Q: The target is a CSD domain-containing protein from the Parcubacteria group: MPKKEFGTVKFYNIAKSYGFIESDGKDDIFFPFKAFADDVTAGDVRKLKGAKVEFTTEPGKEGKVFVKNLRPVSAKK

The starting antibody Fv, numbered sequentially along each chain, is: VH: QVQLVQSGAEVKKPGASVKVSCKAFGYTFTDYYMHWVRQAPGQGLEWVGWILDDDEGYRYAQKFQGRVTMTRDTSISTAYMELSRLRSDDTAVYYCARNGILSIRNLASWGQGTMVTVSS VL: DIQMTQSPSSVSASVGDRVTIACQASQYIYDPVNWYQQRPGKAPQLLIYKASNLQSGVPSRFSGSGSGTDFTLTINSLQPEDFATYYCQQQFDSASTFGGGTKLEIK

Predicted starting complex, target first:
Amino acid sequence: MPKKEFGTVKFYNIAKSYGFIESDGKDDIFFPFKAFADDVTAGDVRKLKGAKVEFTTEPGKEGKVFVKNLRPVSAKK
Amino acid sequence: QVQLVQSGAEVKKPGASVKVSCKAFGYTFTDYYMHWVRQAPGQGLEWVGWILDDDEGYRYAQKFQGRVTMTRDTSISTAYMELSRLRSDDTAVYYCARNGILSIRNLASWGQGTMVTVSS
Amino acid sequence: DIQMTQSPSSVSASVGDRVTIACQASQYIYDPVNWYQQRPGKAPQLLIYKASNLQSGVPSRFSGSGSGTDFTLTINSLQPEDFATYYCQQQFDSASTFGGGTKLEIK
Repeated sequence: MPKKEFGTVKFYNIAKSYGFIESDGKDDIFFPFKAFADDVTAGDVRKLKGAKVEFTTEPGKEGKVFVKNLRPVSAKK
Repeated sequence: QVQLVQSGAEVKKPGASVKVSCKAFGYTFTDYYMHWVRQAPGQGLEWVGWILDDDEGYRYAQKFQGRVTMTRDTSISTAYMELSRLRSDDTAVYYCARNGILSIRNLASWGQGTMVTVSS
Repeated sequence: DIQMTQSPSSVSASVGDRVTIACQASQYIYDPVNWYQQRPGKAPQLLIYKASNLQSGVPSRFSGSGSGTDFTLTINSLQPEDFATYYCQQQFDSASTFGGGTKLEIK
């Protein structure tokens, strides 16, 4: 199974539907609308700035890496 | 029982504006994108835009920039689409549609449509 | 903008036939392609999302496939209620676009 990674959403532009994840000691990671996990709600999207998130990465063409299955890790109970 | 109930048919003259409403039932209104899609008589579906939040949380198809405004009133779970400077080729059925529970990247629930006719 | 080119624009078929409808994106878009059915006089209904996932309540005779730029909707063993117009849609970008539609008619 792909290894889960964690980070904090630095910002998210709702209208343009993209954002960046920051992680300690690493460059910020771009994520587009497609990166959201299937269970992400529009409410999650509106509160995404500053949210702690979990995600996976997938290899793309020519060594690129894409964010997938991005979702907040806040208490969903 | 998700339901999207739209306002009734409108007849307008060129140059006027129309504001179509879409009242939502059966879900938490603010937890979903609301899209607008139109269909001219005998033609295909055309995406107009979506709204997620009142404060710059909306996006419009390039074709409609400057003529469309999407708003909502969360106290009555109602979305609105206003189209200004109407032309005869704006004659269409206008649908509201909400994204699905399992994906924000599809349109799983649709309103019944509102016919807007623009004629002199 | 990402264009979705749908073909054929119409197809005639008989009950029991297998029908395949194609949709091509103007650029590489992995899998965020949806398919809708619209019966005459009705609002569209979601059939397939994310290229190959059936929406709840959709009969298993419908299937979707493809990734990248080329996507297909397949209807196995056509039923009378399947005579409708079918649309593909991309949401790779949140600014969505639809294909031009494929009208499926009784032969």

A: Every structure and binding effect discussed here is computed, and nothing is measured.

Q: What does heavy Glu56Arg do?

A: Predicted affinity is about the same, so the starting design remains the current lead. In CDR-H2, the glutamate only grazes target Ala15, and the arginine grazes target Ile14 and Ala15. So little contact may explain why reversing the charge hardly matters.

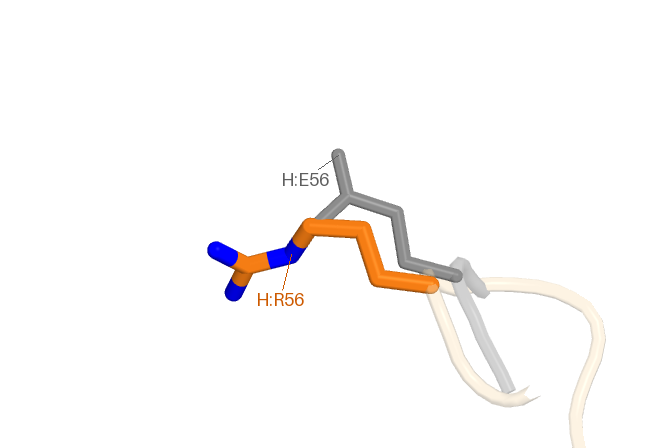
Heavy Glu56Arg, with the old side chain in gray and the new in orange; target residues, blue in close-ups, are too distant to be drawn here. In every panel, a dashed line is a polar contact in that particular model; a bond that most other predictions lack is treated as absent in the text.

Q: What about heavy Trp50Val?

A: It comes out far behind in the prediction. This CDR-H2 tryptophan rests against Ile14 and Ala15 in a target helix, whereas the valine mutant cannot be placed reliably on the target. Valine is probably too small to replace the broad ring.

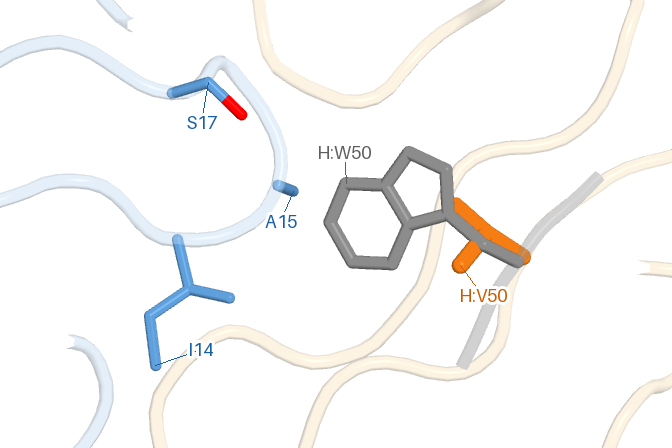
Heavy Trp50Val, laid onto the earlier design's pose, with target Ile14, Ala15 and Ser17.

Q: And heavy Trp50Ile?

A: Predicted affinity is again much lower, with no dependable binding arrangement. Isoleucine is larger than valine and strongly hydrophobic, which suggests that covering target Ile14 and Ala15 takes something like tryptophan's reach and flat face.

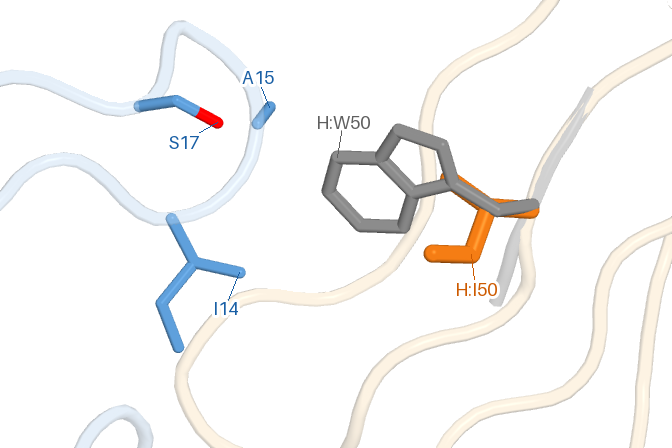
Heavy Trp50Ile, laid onto the earlier design's pose, with target Ile14, Ala15 and Ser17.

Q: How does a mutant combining heavy Tyr58Thr, heavy Leu102His and light Ser94Gly fare?

A: The modelled interface improves, and this becomes the current lead. Heavy 58 skims target Ala15 before and after, while heavy 102 goes from brushing target Asp38 and Asp39 to brushing just Asp38. In CDR-L3, glycine gives up the serine's hydrogen bond to target Ser17 and its close contact with target Phe33.

Neighbors take over: heavy Arg59 bonds to that Ser17 and light Gln91 settles against that Phe33, although heavy Trp50 loses its packing with target Ala15. Glycine may make room for this exchange, but no mutation can be credited alone.

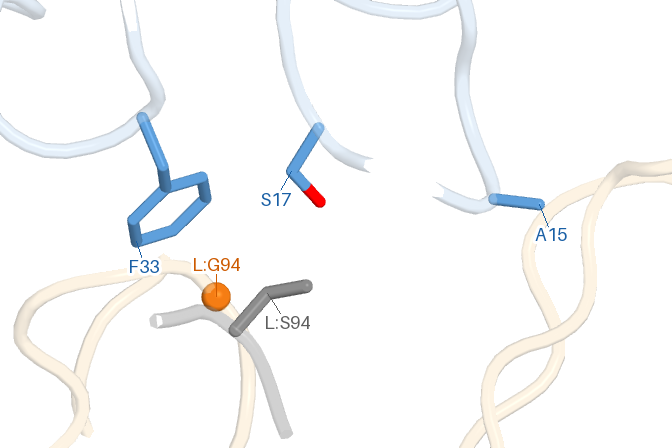
Light Ser94Gly, with target Ala15, Ser17 and Phe33.

Q: From there, what happens with light Gly94Leu?

A: It is predicted to weaken binding, so glycine stays. Leucine presses against target Ser17 and Phe33, which glycine scarcely reaches, and heavy Trp50 regains target Ala15. However, heavy Arg59 loses its bond to target Ser17, and light Gln91 its packing with target Phe33. The added bulk seems to displace more useful contacts.

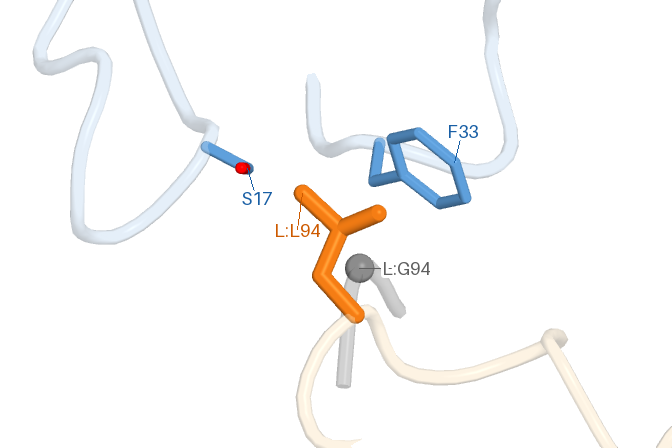
Light Gly94Leu, with target Ser17 and Phe33.

Q: What is the effect of heavy Arg105Ile?

A: It is computed to be highly unfavorable. This CDR-H3 arginine hydrogen-bonds to the backbone of target Phe33 and Phe36, lies against that Phe33 and forms a salt bridge with target Asp38. Isoleucine's side chain has neither charge nor hydrogen-bond donors, and the mutant yields no trustworthy pose.

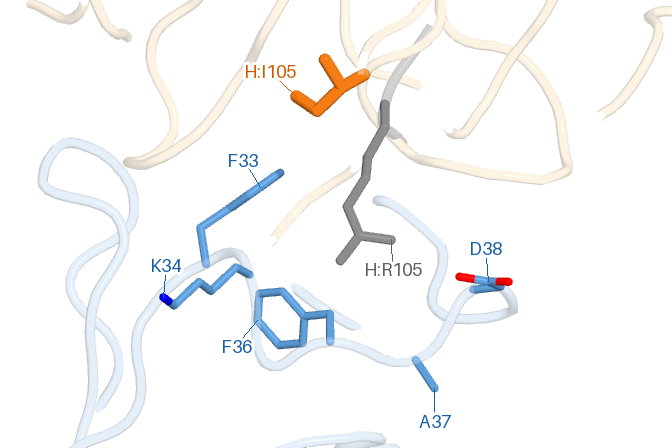
Heavy Arg105Ile, with target Phe33, Lys34, Phe36, Ala37 and Asp38.

Q: And light Lys50Asn?

A: The prediction is essentially unchanged, and the current lead keeps lysine. That CDR-L2 side chain leans on target Asp38, while the shorter asparagine only brushes it, so the contact appears dispensable.

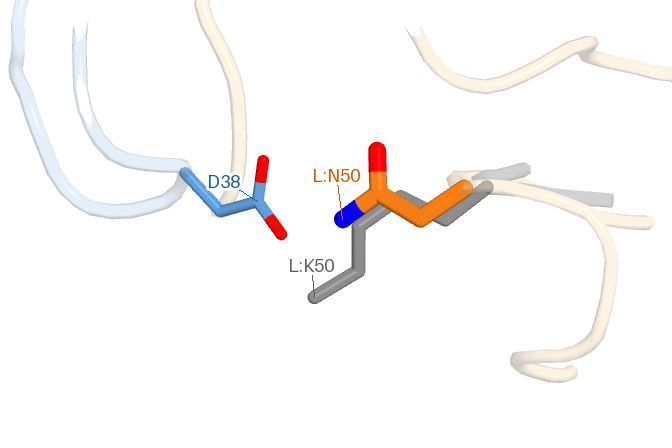
Light Lys50Asn, with target Asp38.

Q: How does heavy Asp31Tyr compare?

A: It comes out behind in the prediction. The CDR-H1 aspartate lightly touches target Ala42, Gly43 and Arg46. With tyrosine, a hydrogen bond forms between its backbone and that of target Gly43, but heavy Thr30 loses its backbone bond to target Arg46. That may be a poor trade, as may removing a negative charge near an arginine.

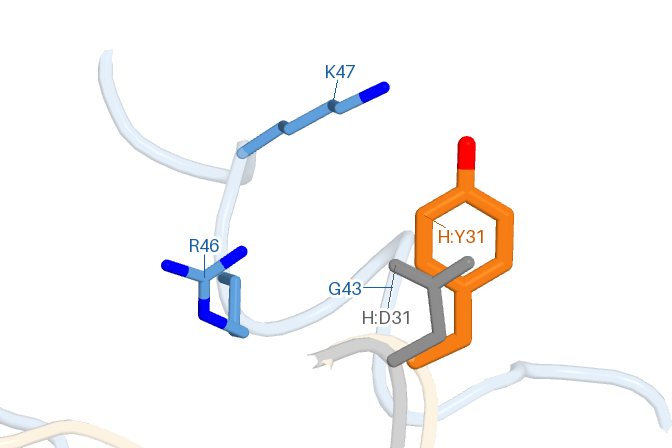
Heavy Asp31Tyr, with target Gly43, Arg46 and Lys47.

Q: What about light Phe92Glu?

A: Predicted affinity is higher, making this mutant the current lead. The CDR-L3 phenylalanine simply lies against target Lys34. Glutamate keeps that contact and adds a salt bridge and a backbone-to-backbone hydrogen bond with the same lysine, so matching its charge is a likely source of the gain. Elsewhere, heavy Trp50 closes onto target Ala15, and light Tyr30 onto target Phe66.

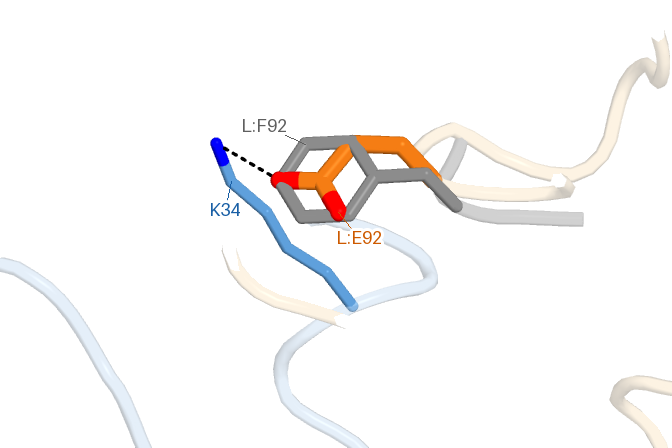
Light Phe92Glu, with target Lys34.

Q: What does heavy Tyr33Glu do?

A: The modelled interface deteriorates sharply. The CDR-H1 tyrosine covers target Ala42, whereas glutamate merely grazes target Phe33, and the pose shifts. Heavy Asp31 picks up target Thr41 and Ala42, and heavy Ile101 meets target Asp38. Lost are the packing of heavy Leu52 with target Arg46 and the hydrogen bonds from heavy Glu56 and Arg59 to target Ala15 and Ser17, respectively. A charge probably suits this nonpolar patch poorly.

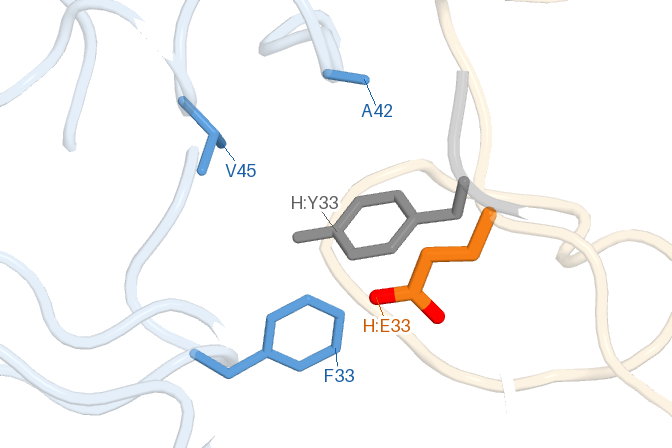
Heavy Tyr33Glu, with target Phe33, Ala42 and Val45.

Q: And Tyr33Trp, Asp53Trp and Thr58Pro together, all in the heavy chain?

A: That mutant falls far behind in the prediction. Heavy Trp33 extends its packing from target Ala42 to Phe33 and Val45, heavy Trp53 lies against target Arg46 where aspartate hardly reached, and heavy Pro58 skims target Ala15 as threonine did. Yet heavy Leu52 loses target Arg46, heavy Ile104 loses target Ala42, and heavy Glu56 loses its backbone bond to target Ala15. The big rings may crowd their neighbors, or proline may strain the loop, but these effects cannot be separated.

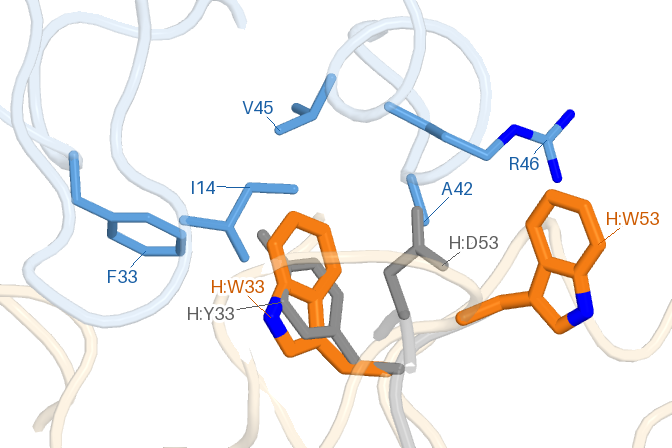
Heavy Tyr33Trp and Asp53Trp, with target Ile14, Phe33, Ala42, Val45 and Arg46.

Q: How does light Asp93Ile fare?

A: Predicted affinity is lower. Aspartate sits at the fringe of target Lys16, Ser17 and Phe33, and isoleucine only brushes the latter two. Light Tyr30 also comes away from target Phe66. Losing a negative charge near the lysine could contribute, though such faint contacts leave the cause uncertain.

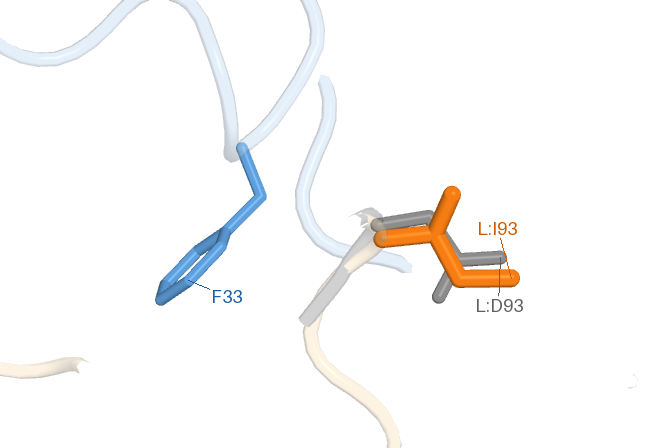
Light Asp93Ile, with target Phe33.

Q: What happens with light Gly94Thr?

A: It is predicted to weaken binding greatly. Unlike glycine, threonine fits closely against target Ser17 and Phe33 and hydrogen-bonds to the serine. But heavy Arg59 loses its own bond to that serine, and heavy Ile104 and Arg105 lose their packing with target Phe36. The heavy Arg59 bond is absent with serine, leucine or threonine at light 94, suggesting that a side chain here gets in the way.

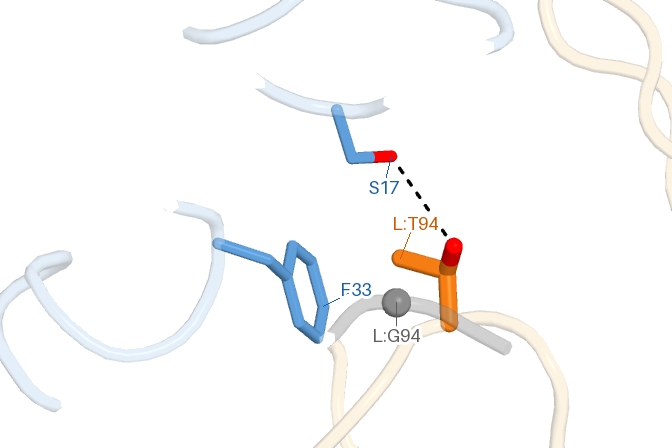
Light Gly94Thr, with target Ser17 and Phe33.

Q: And light Asp31Gly?

A: It comes out level in the prediction and is not carried forward. The CDR-L1 aspartate rests against target Lys34, while glycine makes no lasting target contact. Perhaps light Glu92 already serves that lysine well enough.

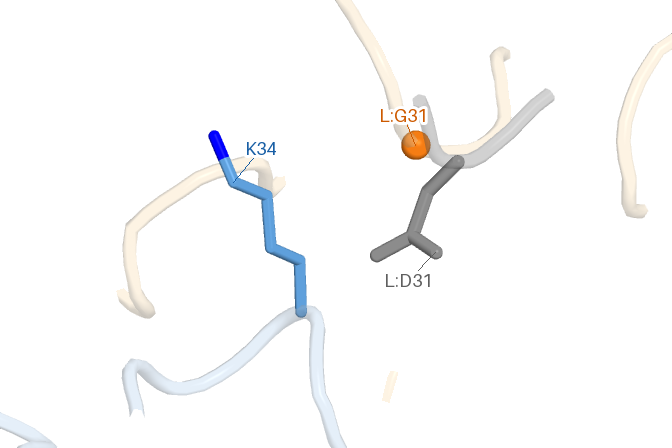
Light Asp31Gly, with target Lys34.

Q: What about heavy Arg105Leu?

A: Predicted affinity is far lower, and the complex cannot be modelled with confidence. Leucine cannot reproduce the arginine's hydrogen bonds to the backbone of target Phe33, Lys34 and Phe36, or its salt bridge with target Asp38. As with isoleucine, hydrophobic bulk seems no substitute for these polar links.

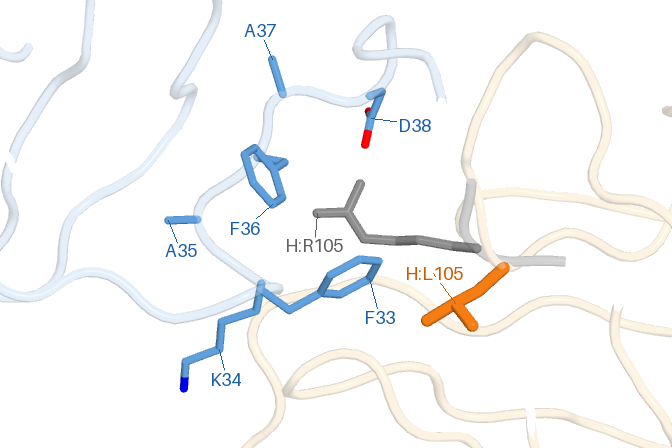
Heavy Arg105Leu, with target Phe33, Lys34, Ala35, Phe36, Ala37 and Asp38.

Q: What does heavy Thr58Ala do?

A: It is computed to be favorable and joins the current lead. Both residues only skim target Ala15, and the backbone bond from heavy Glu56 to that target alanine disappears. The contacts do not explain the gain.

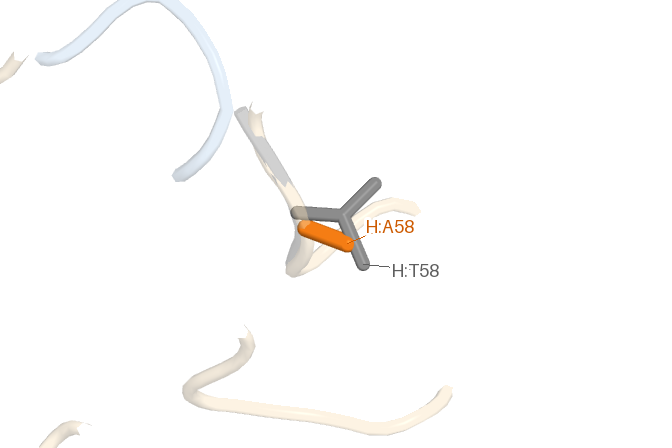
Heavy Thr58Ala, with no target residue near enough to be drawn.

Q: How do heavy Glu56Asp, heavy Gly57Ser and light Glu92Phe fare together?

A: The modelled interface deteriorates, so none is kept. Heavy 56 stays marginal, and heavy Ser57 sits closer against target Ile14 than glycine does. Light Phe92 retains contact with target Lys34 but forfeits the salt bridge, and light Tyr30 loses target Phe66. The light-chain reversal is a plausible cause, since Phe92Glu alone is computed to help, though the heavy mutations may also contribute.

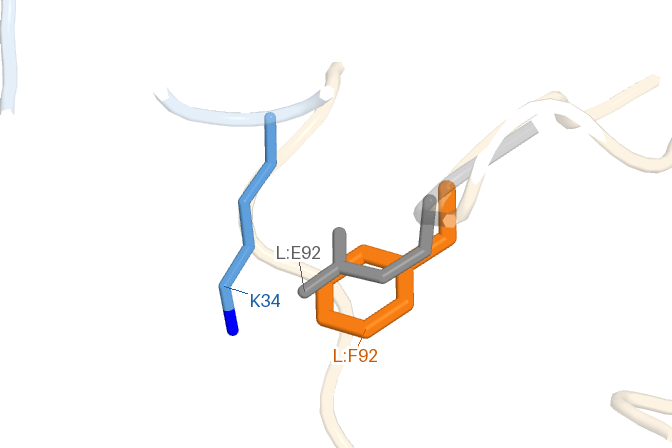
Light Glu92Phe, with target Lys34.

Q: Which design is best overall?

A: The one carrying heavy Tyr58Ala and Leu102His with light Phe92Glu and Ser94Gly. It comes out far ahead of the start in the prediction, with a confidently modelled interface. Its sequence is: VH: QVQLVQSGAEVKKPGASVKVSCKAFGYTFTDYYMHWVRQAPGQGLEWVGWILDDDEGARYAQKFQGRVTMTRDTSISTAYMELSRLRSDDTAVYYCARNGIHSIRNLASWGQGTMVTVSS VL: DIQMTQSPSSVSASVGDRVTIACQASQYIYDPVNWYQQRPGKAPQLLIYKASNLQSGVPSRFSGSGSGTDFTLTINSLQPEDFATYYCQQQEDGASTFGGGTKLEIK

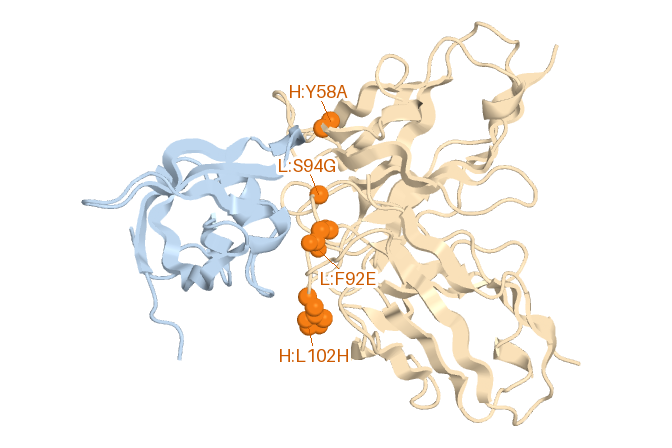
The whole final complex, with the target in pale blue, the binder in pale orange and side chains that differ from the start as orange spheres.

Q: What does this target want from a binder?

A: The predictions favor arginine at heavy 105 to bond with the target backbone at Phe33, Lys34 and Phe36, tryptophan at heavy 50 against target Ile14, and tyrosine at heavy 33 over target Ala42. Heavy Leu52 and Ile104 supply further hydrophobic contact, though neither is varied. The predictions also favor glutamate at light 92 opposite target Lys34, alanine at heavy 58, and glycine at light 94, which apparently lets heavy Arg59 reach target Ser17.

They disfavor aliphatic replacements at heavy 50 or 105, glutamate at heavy 33, added bulk at light 94, and swapping the aspartates at heavy 31 and light 93 for larger, uncharged residues. A new contact is worth judging by what it displaces, since several mutants gain contacts at the mutated position while predicted affinity falls.